Fitting a Minibinder to a Ribbon-Helix-Helix Protein

The surface that this binder covers on its target, a ribbon-helix-helix domain-containing protein, is mostly helical. It offers leucine and aromatic side chains alongside several arginines, and it continues past glutamates onto strands and a proline-rich loop. The binder is a 64-residue miniprotein with two helices.

Target sequence: MEQRALKTRVLPPEASPAPGMDKRSLTIAGHRTSLALEAEFWDGLEEIAAQRSLTLPRLIAEIDRTRTATNLASAVRLAVLDHYRTRAGRTDLVA

Starting binder sequence: MEEEAIEDLKKIKKTIRKNKAYVEKEIEYAKKNGGMNNPDMTFKEALELEKDFKAPLKILDKAD

Predicted starting complex, target first:
Amino acid sequence: MEQRALKTRVLPPEASPAPGMDKRSLTIAGHRTSLALEAEFWDGLEEIAAQRSLTLPRLIAEIDRTRTATNLASAVRLAVLDHYRTRAGRTDLVA
Amino acid sequence: MEEEAIEDLKKIKKTIRKNKAYVEKEIEYAKKNGGMNNPDMTFKEALELEKDFKAPLKILDKAD
Repeated sequence: MEQRALKTRVLPPEASPAPGMDKRSLTIAGHRTSLALEAEFWDGLEEIAAQRSLTLPRLIAEIDRTRTATNLASAVRLAVLDHYRTRAGRTDLVA
Repeated sequence: MEEEAIEDLKKIKKTIRKNKAYVEKEIEYAKKNGGMNNPDMTFKEALELEKDFKAPLKILDKAD
């Protein structure tokens, strides 16, 4: 009975391209963008966003803005990997 | 804690390796059969994912 509000606010889940990957559509700098990332990378993005007091779309837009690479997913994965390596004290592995 | 962060890196490495192996099998299937086995992934997406895994895995493999 109280399900209608949750149901109408939840966007349909997007088809995942692979097991263990979540595909999400986001509006980045006014453009609709789809990213498929492993759950651990979505978790890492949320940690970085919380640390910087940013929303997830704003964090991703900043990563996109500071990178010139044509592959946003790659830039995001590397940024999240850098975050995890910093937590682990393995900054010697930063590219 | 550093120990927890190191375990998180190992988990990420395993996850990326598993997904890379999955994507490689899908690409090979498509080459042999003229279409993807997974209806939710295009051949182009599979090729892009394969490329996306290279740099992270190279870095994570050095972490061993």

All structures and outcomes here are computed rather than measured, so each verdict on binding is a prediction drawn from scoring a modelled interface.

At the start, the binder's first helix lies against target Glu38, Glu40, Phe41 and Tyr84, while its second helix covers target Arg77, Leu78 and Leu81. Each variant is made from the running best and compared with it. Replacements always refer to binder positions.

Problem: Y22E/I59T puts an acid in the first helix and a small polar residue in the second. How does this variant compare with the start?

Solution: The modelled interaction gets weaker. Binder Tyr22 originally rests on target Ala18 and Pro19, and binder Ile59 on target Leu81 and Arg85. The variant cannot be placed reliably on the target, so its contacts are unknown. Loss of nonpolar packing is a plausible cause, though neither replacement can be blamed alone. The start remains the running best.

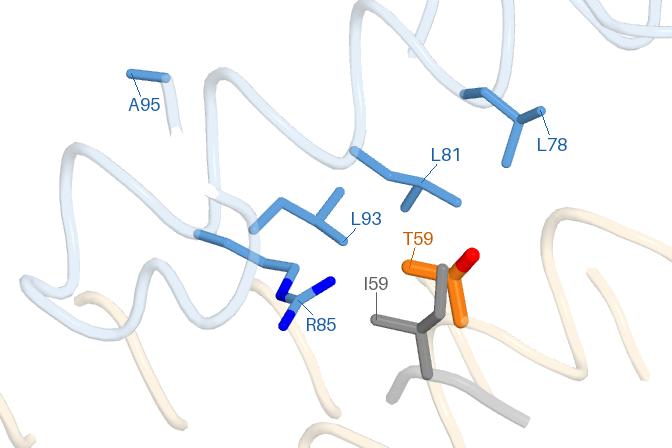
I59T is shown with the old side chain in gray, the new one in orange, and target residues including Leu78, Leu81 and Arg85 in blue. Dashes in these pictures mark polar contacts in a single prediction; a bond that most other predictions lack is treated as absent in the text.

Problem: What does A63S do by adding a hydroxyl at the end of the second helix?

Solution: The score stays about level. The backbone of binder Ala63 hydrogen-bonds to target Arg90, whereas serine bonds to target Arg85, and binder Asp52 gains a bond to target Ser74. This looks like an even trade of polar contacts, and alanine stays.

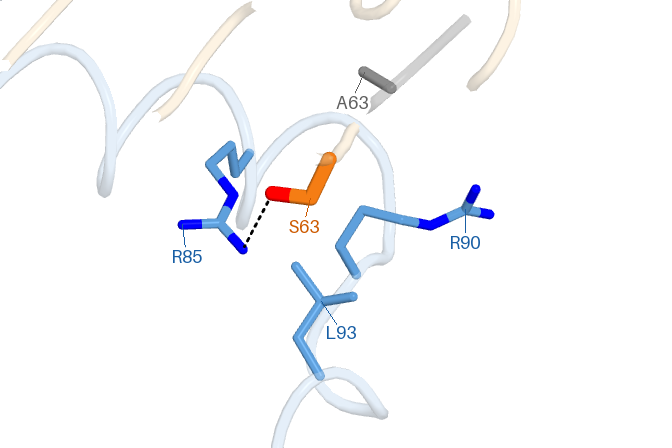
A63S is shown with target Arg85, Arg90 and Leu93.

Problem: D8I exchanges an acid in the first helix for a branched hydrocarbon. What follows?

Solution: The modelled interaction gets stronger, and D8I is carried forward. Binder Asp8 lies against target Tyr84 and forms a salt bridge with target Arg87. Isoleucine keeps only the tyrosine contact, but its nonpolar surface probably suits the ring better. Meanwhile binder Glu4 takes over the salt bridge, and binder Glu2 and Ile12 reach target Ala88 and Leu81, respectively.

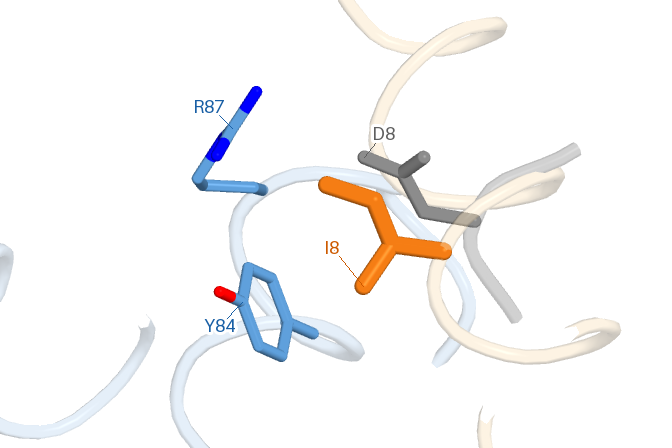
D8I appears beside target Tyr84 and Arg87.

Problem: I8K/K11E adds a positive charge to the first helix and reverses another a turn away. How does the pair fare?

Solution: It roughly ties with the running best and is set aside. Binder Lys8 retains isoleucine's contact with target Tyr84, touches target Glu40 and forms a salt bridge with target Asp43. However, where binder Lys11 lay against target Glu40, the new glutamate brings like charges together. A gain and a penalty may be cancelling.

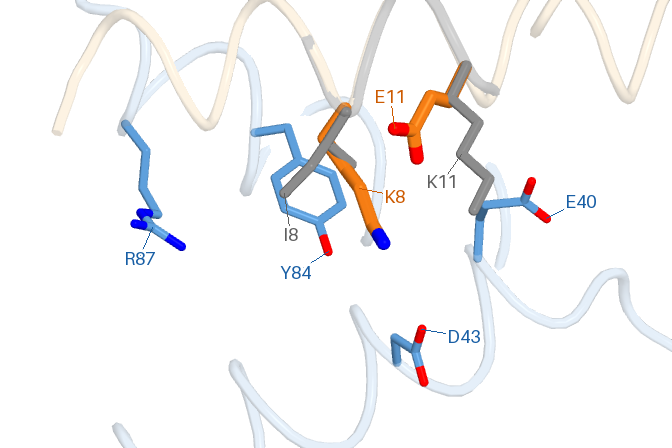
I8K/K11E is drawn with target Glu40, Asp43, Tyr84 and Arg87.

Problem: What happens when F53N replaces a ring in the second helix with a short amide?

Solution: The variant is inferior by the score, so phenylalanine stays. Binder Phe53 only grazes target Glu38 and Arg77, but asparagine makes no lasting contact at all. Binder Asn38 also loses its hydrogen bond to the backbone of target Pro17. The ring may fill space or support the binder's shape more than its light contacts suggest.

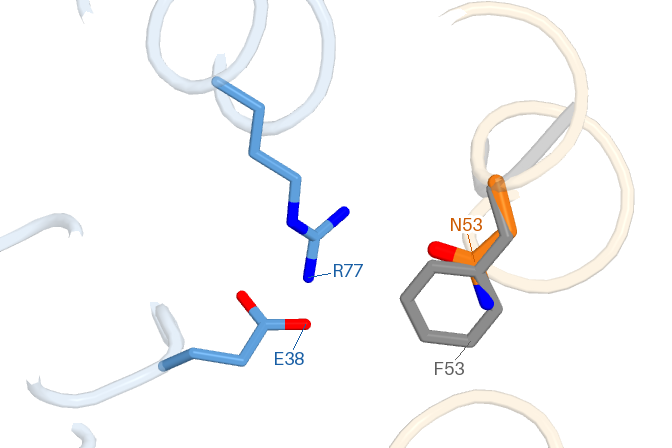
F53N is shown with target Glu38 and Arg77.

Problem: N19Y places a large aromatic side chain in the first helix. Which way does the prediction move, if at all?

Solution: The modelled interaction weakens, and the replacement is dropped. Binder Asn19 hydrogen-bonds to target Glu38. Tyrosine gives that up to lie against target Ala18, Pro19 and Met21, and the bond from binder Asn38 to target Pro17 disappears. The extra bulk may disturb how the target's loop meets the binder.

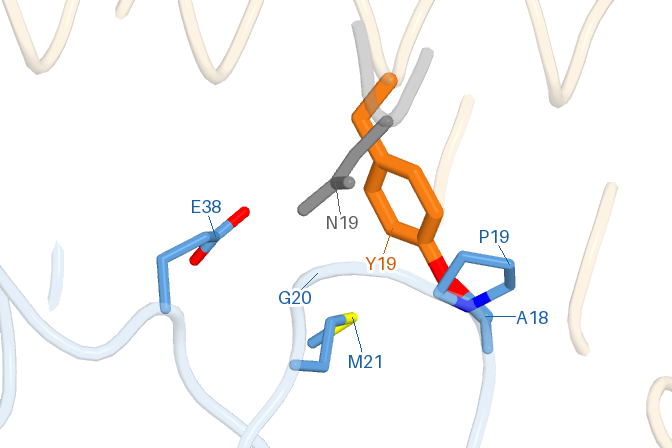
N19Y appears with target Ala18, Pro19, Gly20, Met21 and Glu38.

Problem: A5L enlarges a nonpolar side chain early in the first helix. What is the result?

Solution: By the score, leucine is inferior and is not kept. It touches target Arg87 and Ala88 just as alanine does, but its neighbours suffer. Binder Glu2 leaves target Ala88, binder Glu4 loses its salt bridge to target Arg87, and binder Leu9 comes away from target Tyr84. Leucine seems to shift this end of the helix.

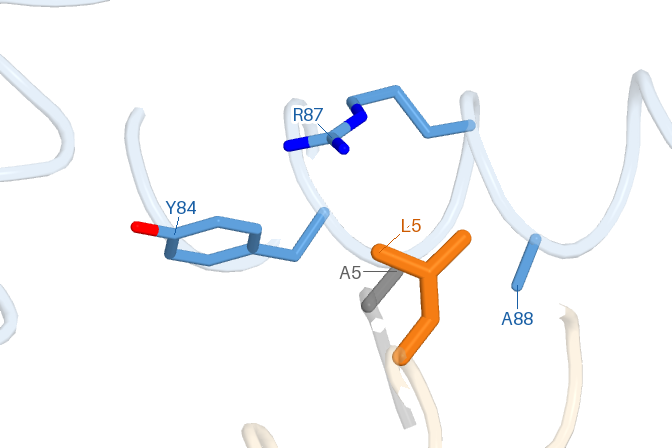
A5L is drawn with target Tyr84, Arg87 and Ala88.

Problem: F53Y adds a hydroxyl to the ring in the second helix. Does it matter?

Solution: This variant is superior by the score and becomes the running best. Where phenylalanine only brushed the target, binder Tyr53 both presses against target Glu38 and hydrogen-bonds to it. Binder Asn19 loses its own bond to that glutamate. A hydroxyl held out on a rigid ring appears to serve the carboxylate well enough to outweigh the loss.

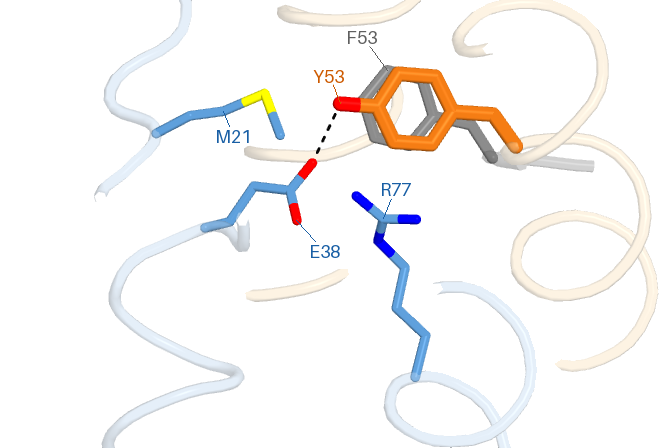
F53Y is shown with target Met21, Glu38 and Arg77.

Problem: How does the design respond to E2T, which removes a negative charge at the start of the first helix?

Solution: The modelled interaction is essentially unchanged. Binder Glu2 now only skims target Arg87 and Ala88, and threonine settles against that alanine. Such a peripheral contact probably contributes little, and glutamate is retained.

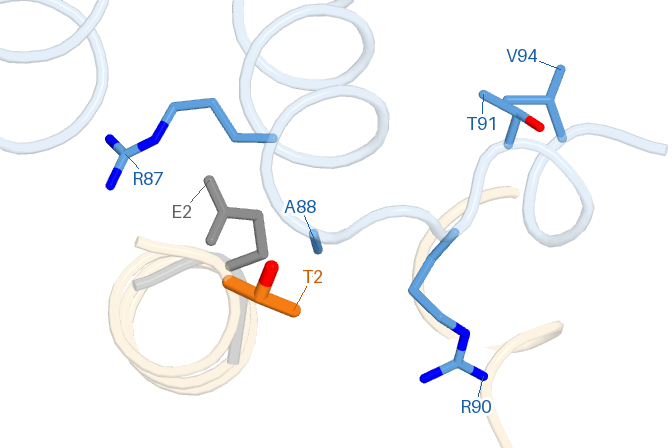
E2T appears with target Arg87, Ala88, Arg90, Thr91 and Val94.

Problem: A5F brings an aromatic ring to the early part of the first helix. Where does it rank?

Solution: It scores about the same as the running best, which keeps alanine. Phenylalanine preserves the contacts with target Arg87 and Ala88 and adds target Tyr84. In exchange, binder Met1 and Glu4 lose their polar links to target Arg87, and binder Asn19 loses a hydrogen bond to the backbone of target Pro19. The aromatic contact, which leucine lacked, may offset the disruption.

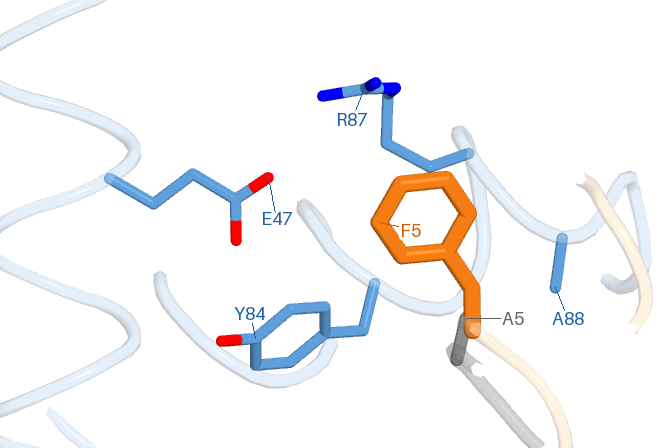
A5F is drawn with target Glu47, Tyr84, Arg87 and Ala88.

Problem: L9G/N19T removes one side chain from the first helix and turns an amide into an alcohol. What is the combined effect?

Solution: The modelled interaction gets weaker, and neither replacement is kept. Binder Leu9 nestles against target Tyr84 and Arg85, while glycine holds no stable contact and generally destabilizes helices. Binder Thr19 touches target Met21 but lacks asparagine's bond to the backbone of target Pro19. Either loss could be responsible, and a salt bridge gained between binder Asp52 and target Arg77 does not compensate.

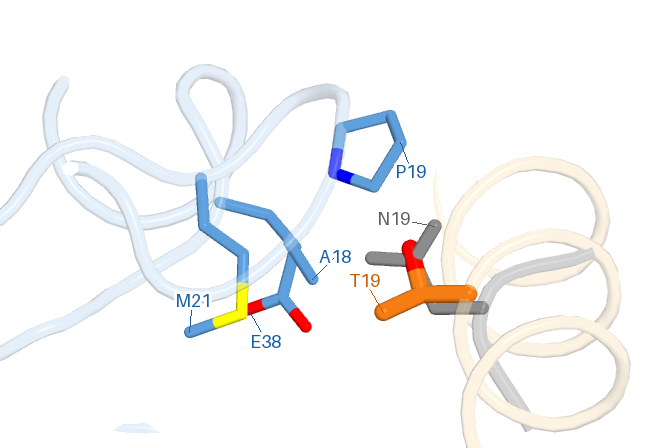
N19T is shown with target Ala18, Pro19, Met21 and Glu38.

Problem: M1S makes the binder's first residue small and polar. What does that do?

Solution: Serine is superior by the score and joins the running best. Both residues hydrogen-bond to target Arg87 through their backbone, so the contacts do not explain the gain.

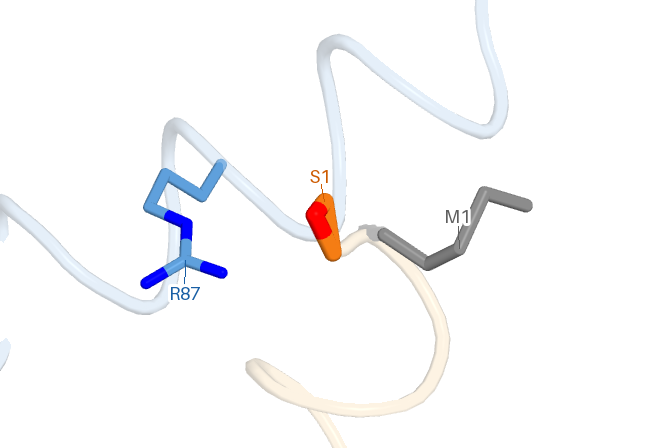
M1S appears beside target Arg87.

Problem: P56V replaces a proline within the second helix. How does valine compare?

Solution: The score hardly moves, and proline stays. Binder Pro56 sits against target Leu78 and Leu81, and valine against target Arg77 and Leu81. Binder Ile16 gains contact with target Glu38, while binder Asp52 trades its hydrogen bond to target Asn71 for contact with target Ser74 and a salt bridge to target Arg77. These shifts apparently balance.

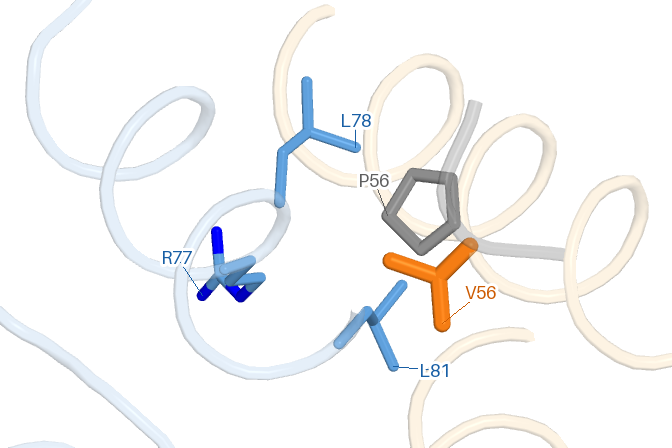
P56V is drawn with target Arg77, Leu78 and Leu81.

Problem: What comes of Y53L, an aliphatic side chain in place of the second helix's tyrosine?

Solution: The modelled interaction becomes weaker, so tyrosine remains. Leucine leans on target Arg77 and gives up both the packing and the hydrogen bond with target Glu38. Binder Asn19 picks up a bond to that glutamate and touches target Met21, but this seems a poor substitute for the ring and its hydroxyl.

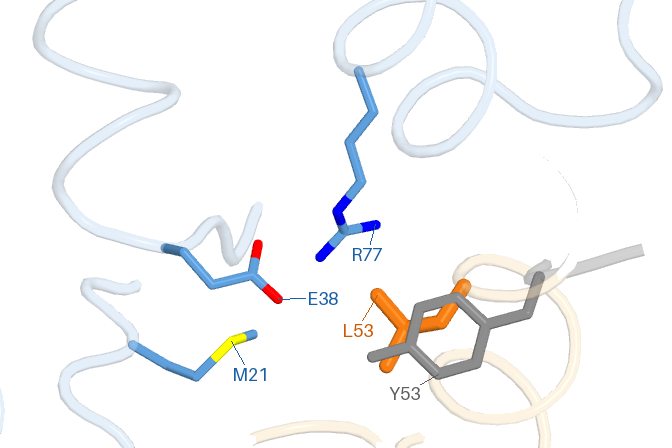
Y53L is shown with target Met21, Glu38 and Arg77.

Problem: E2D shortens the acid at the start of the first helix. Is there an effect?

Solution: The two designs are about equal by the score, and the running best stands. Binder Glu2, here resting on target Thr91, gives way to an aspartate that scarcely reaches target Arg87 and Ala88. Binder Leu49 also loses contact with target Met21. As with threonine, the position appears tolerant.

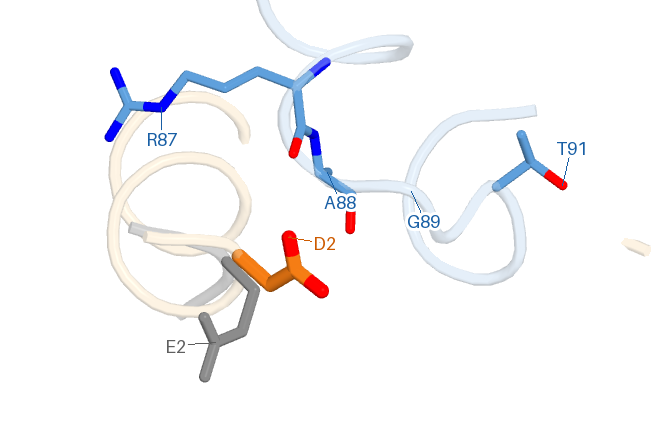
E2D appears with target Arg87, Ala88, Gly89 and Thr91.

Problem: How does N19Y fare in the first helix now that the binder carries Ser1 and Tyr53?

Solution: It is again inferior by the score and is dropped. Binder Asn19 now bonds to the backbone of target Pro19. Tyrosine bonds instead to the backbone of target Gly20 and contacts target Pro19, Gly20 and Glu38, but binder Tyr22 loses its hold on target Ala18. In both settings the ring gains contacts while another link to the loop is lost, which suggests crowding.

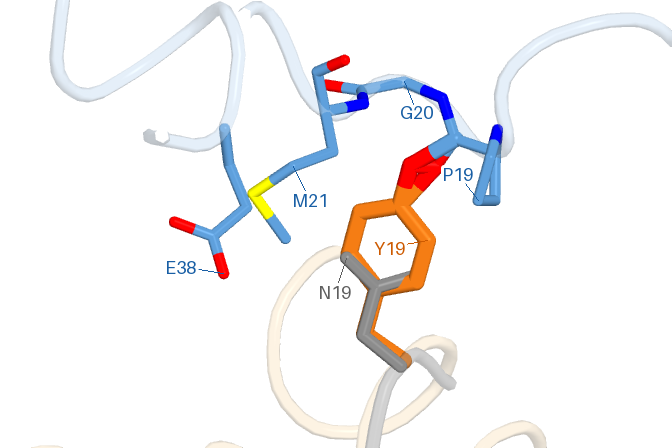
N19Y is drawn with target Pro19, Gly20, Met21 and Glu38.

Problem: D52E/D64V lengthens an acid in the second helix and makes the C-terminal side chain nonpolar. What is the outcome?

Solution: The modelled interaction gets stronger, and both replacements are kept. In the preceding running best, binder Asp52 hydrogen-bonds to target Asn71. Glutamate holds that bond together with a salt bridge to target Arg77, perhaps through its longer reach. Binder Val64 brushes target Arg90, where aspartate had no settled contact, and that arginine gains packing from binder Ile6 and a hydrogen bond with the backbone of binder Ala63. Neither replacement can be credited separately.

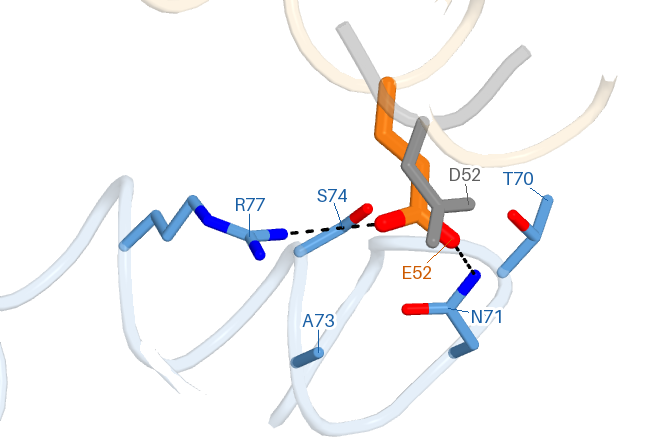
D52E is shown with target Thr70, Asn71, Ala73, Ser74 and Arg77.

The overall best design carries M1S/D8I/D52E/F53Y/D64V. It is far superior to the start by the score, and its interface is predicted with confidence.

Final binder sequence: SEEEAIEILKKIKKTIRKNKAYVEKEIEYAKKNGGMNNPDMTFKEALELEKEYKAPLKILDKAV

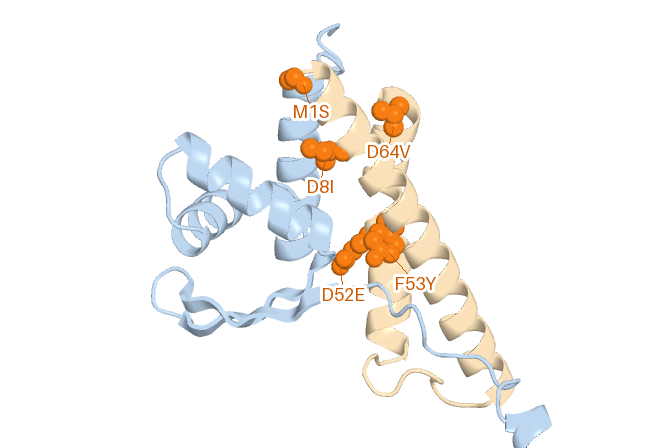
The whole final complex is shown with the target in pale blue, the binder in pale orange, and side chains that differ from the start as orange spheres.

Against this target, the predictions favor a nonpolar centre. Binder Ile8, Leu9, Ile12, Ile16, Ile59 and Leu60 cover the patch formed by target Phe41, Leu81 and Tyr84, while binder Tyr22 and Leu49 extend the packing to target Ala18, Pro19 and Met21.

Around that centre, they favor polar groups with suitable reach: tyrosine at binder position 53 for target Glu38, a compact asparagine at 19 for the backbone of the target's loop, and acids at 4 and 52 facing target Arg87 and Arg77. Glutamate at 52 is supported only together with valine at 64. Serine is preferred to methionine at binder position 1, alanine suffices at 5, and positions 2, 56 and 63 tolerate the alternatives tried.

The predictions argue against leucine at binder position 5, tyrosine at 19, and removing the ring at 53. Less certainly, because the evidence comes from paired replacements, they also discourage stripping nonpolar surface from binder positions 9, 22 and 59, or placing an acid at 11 beside target Glu40.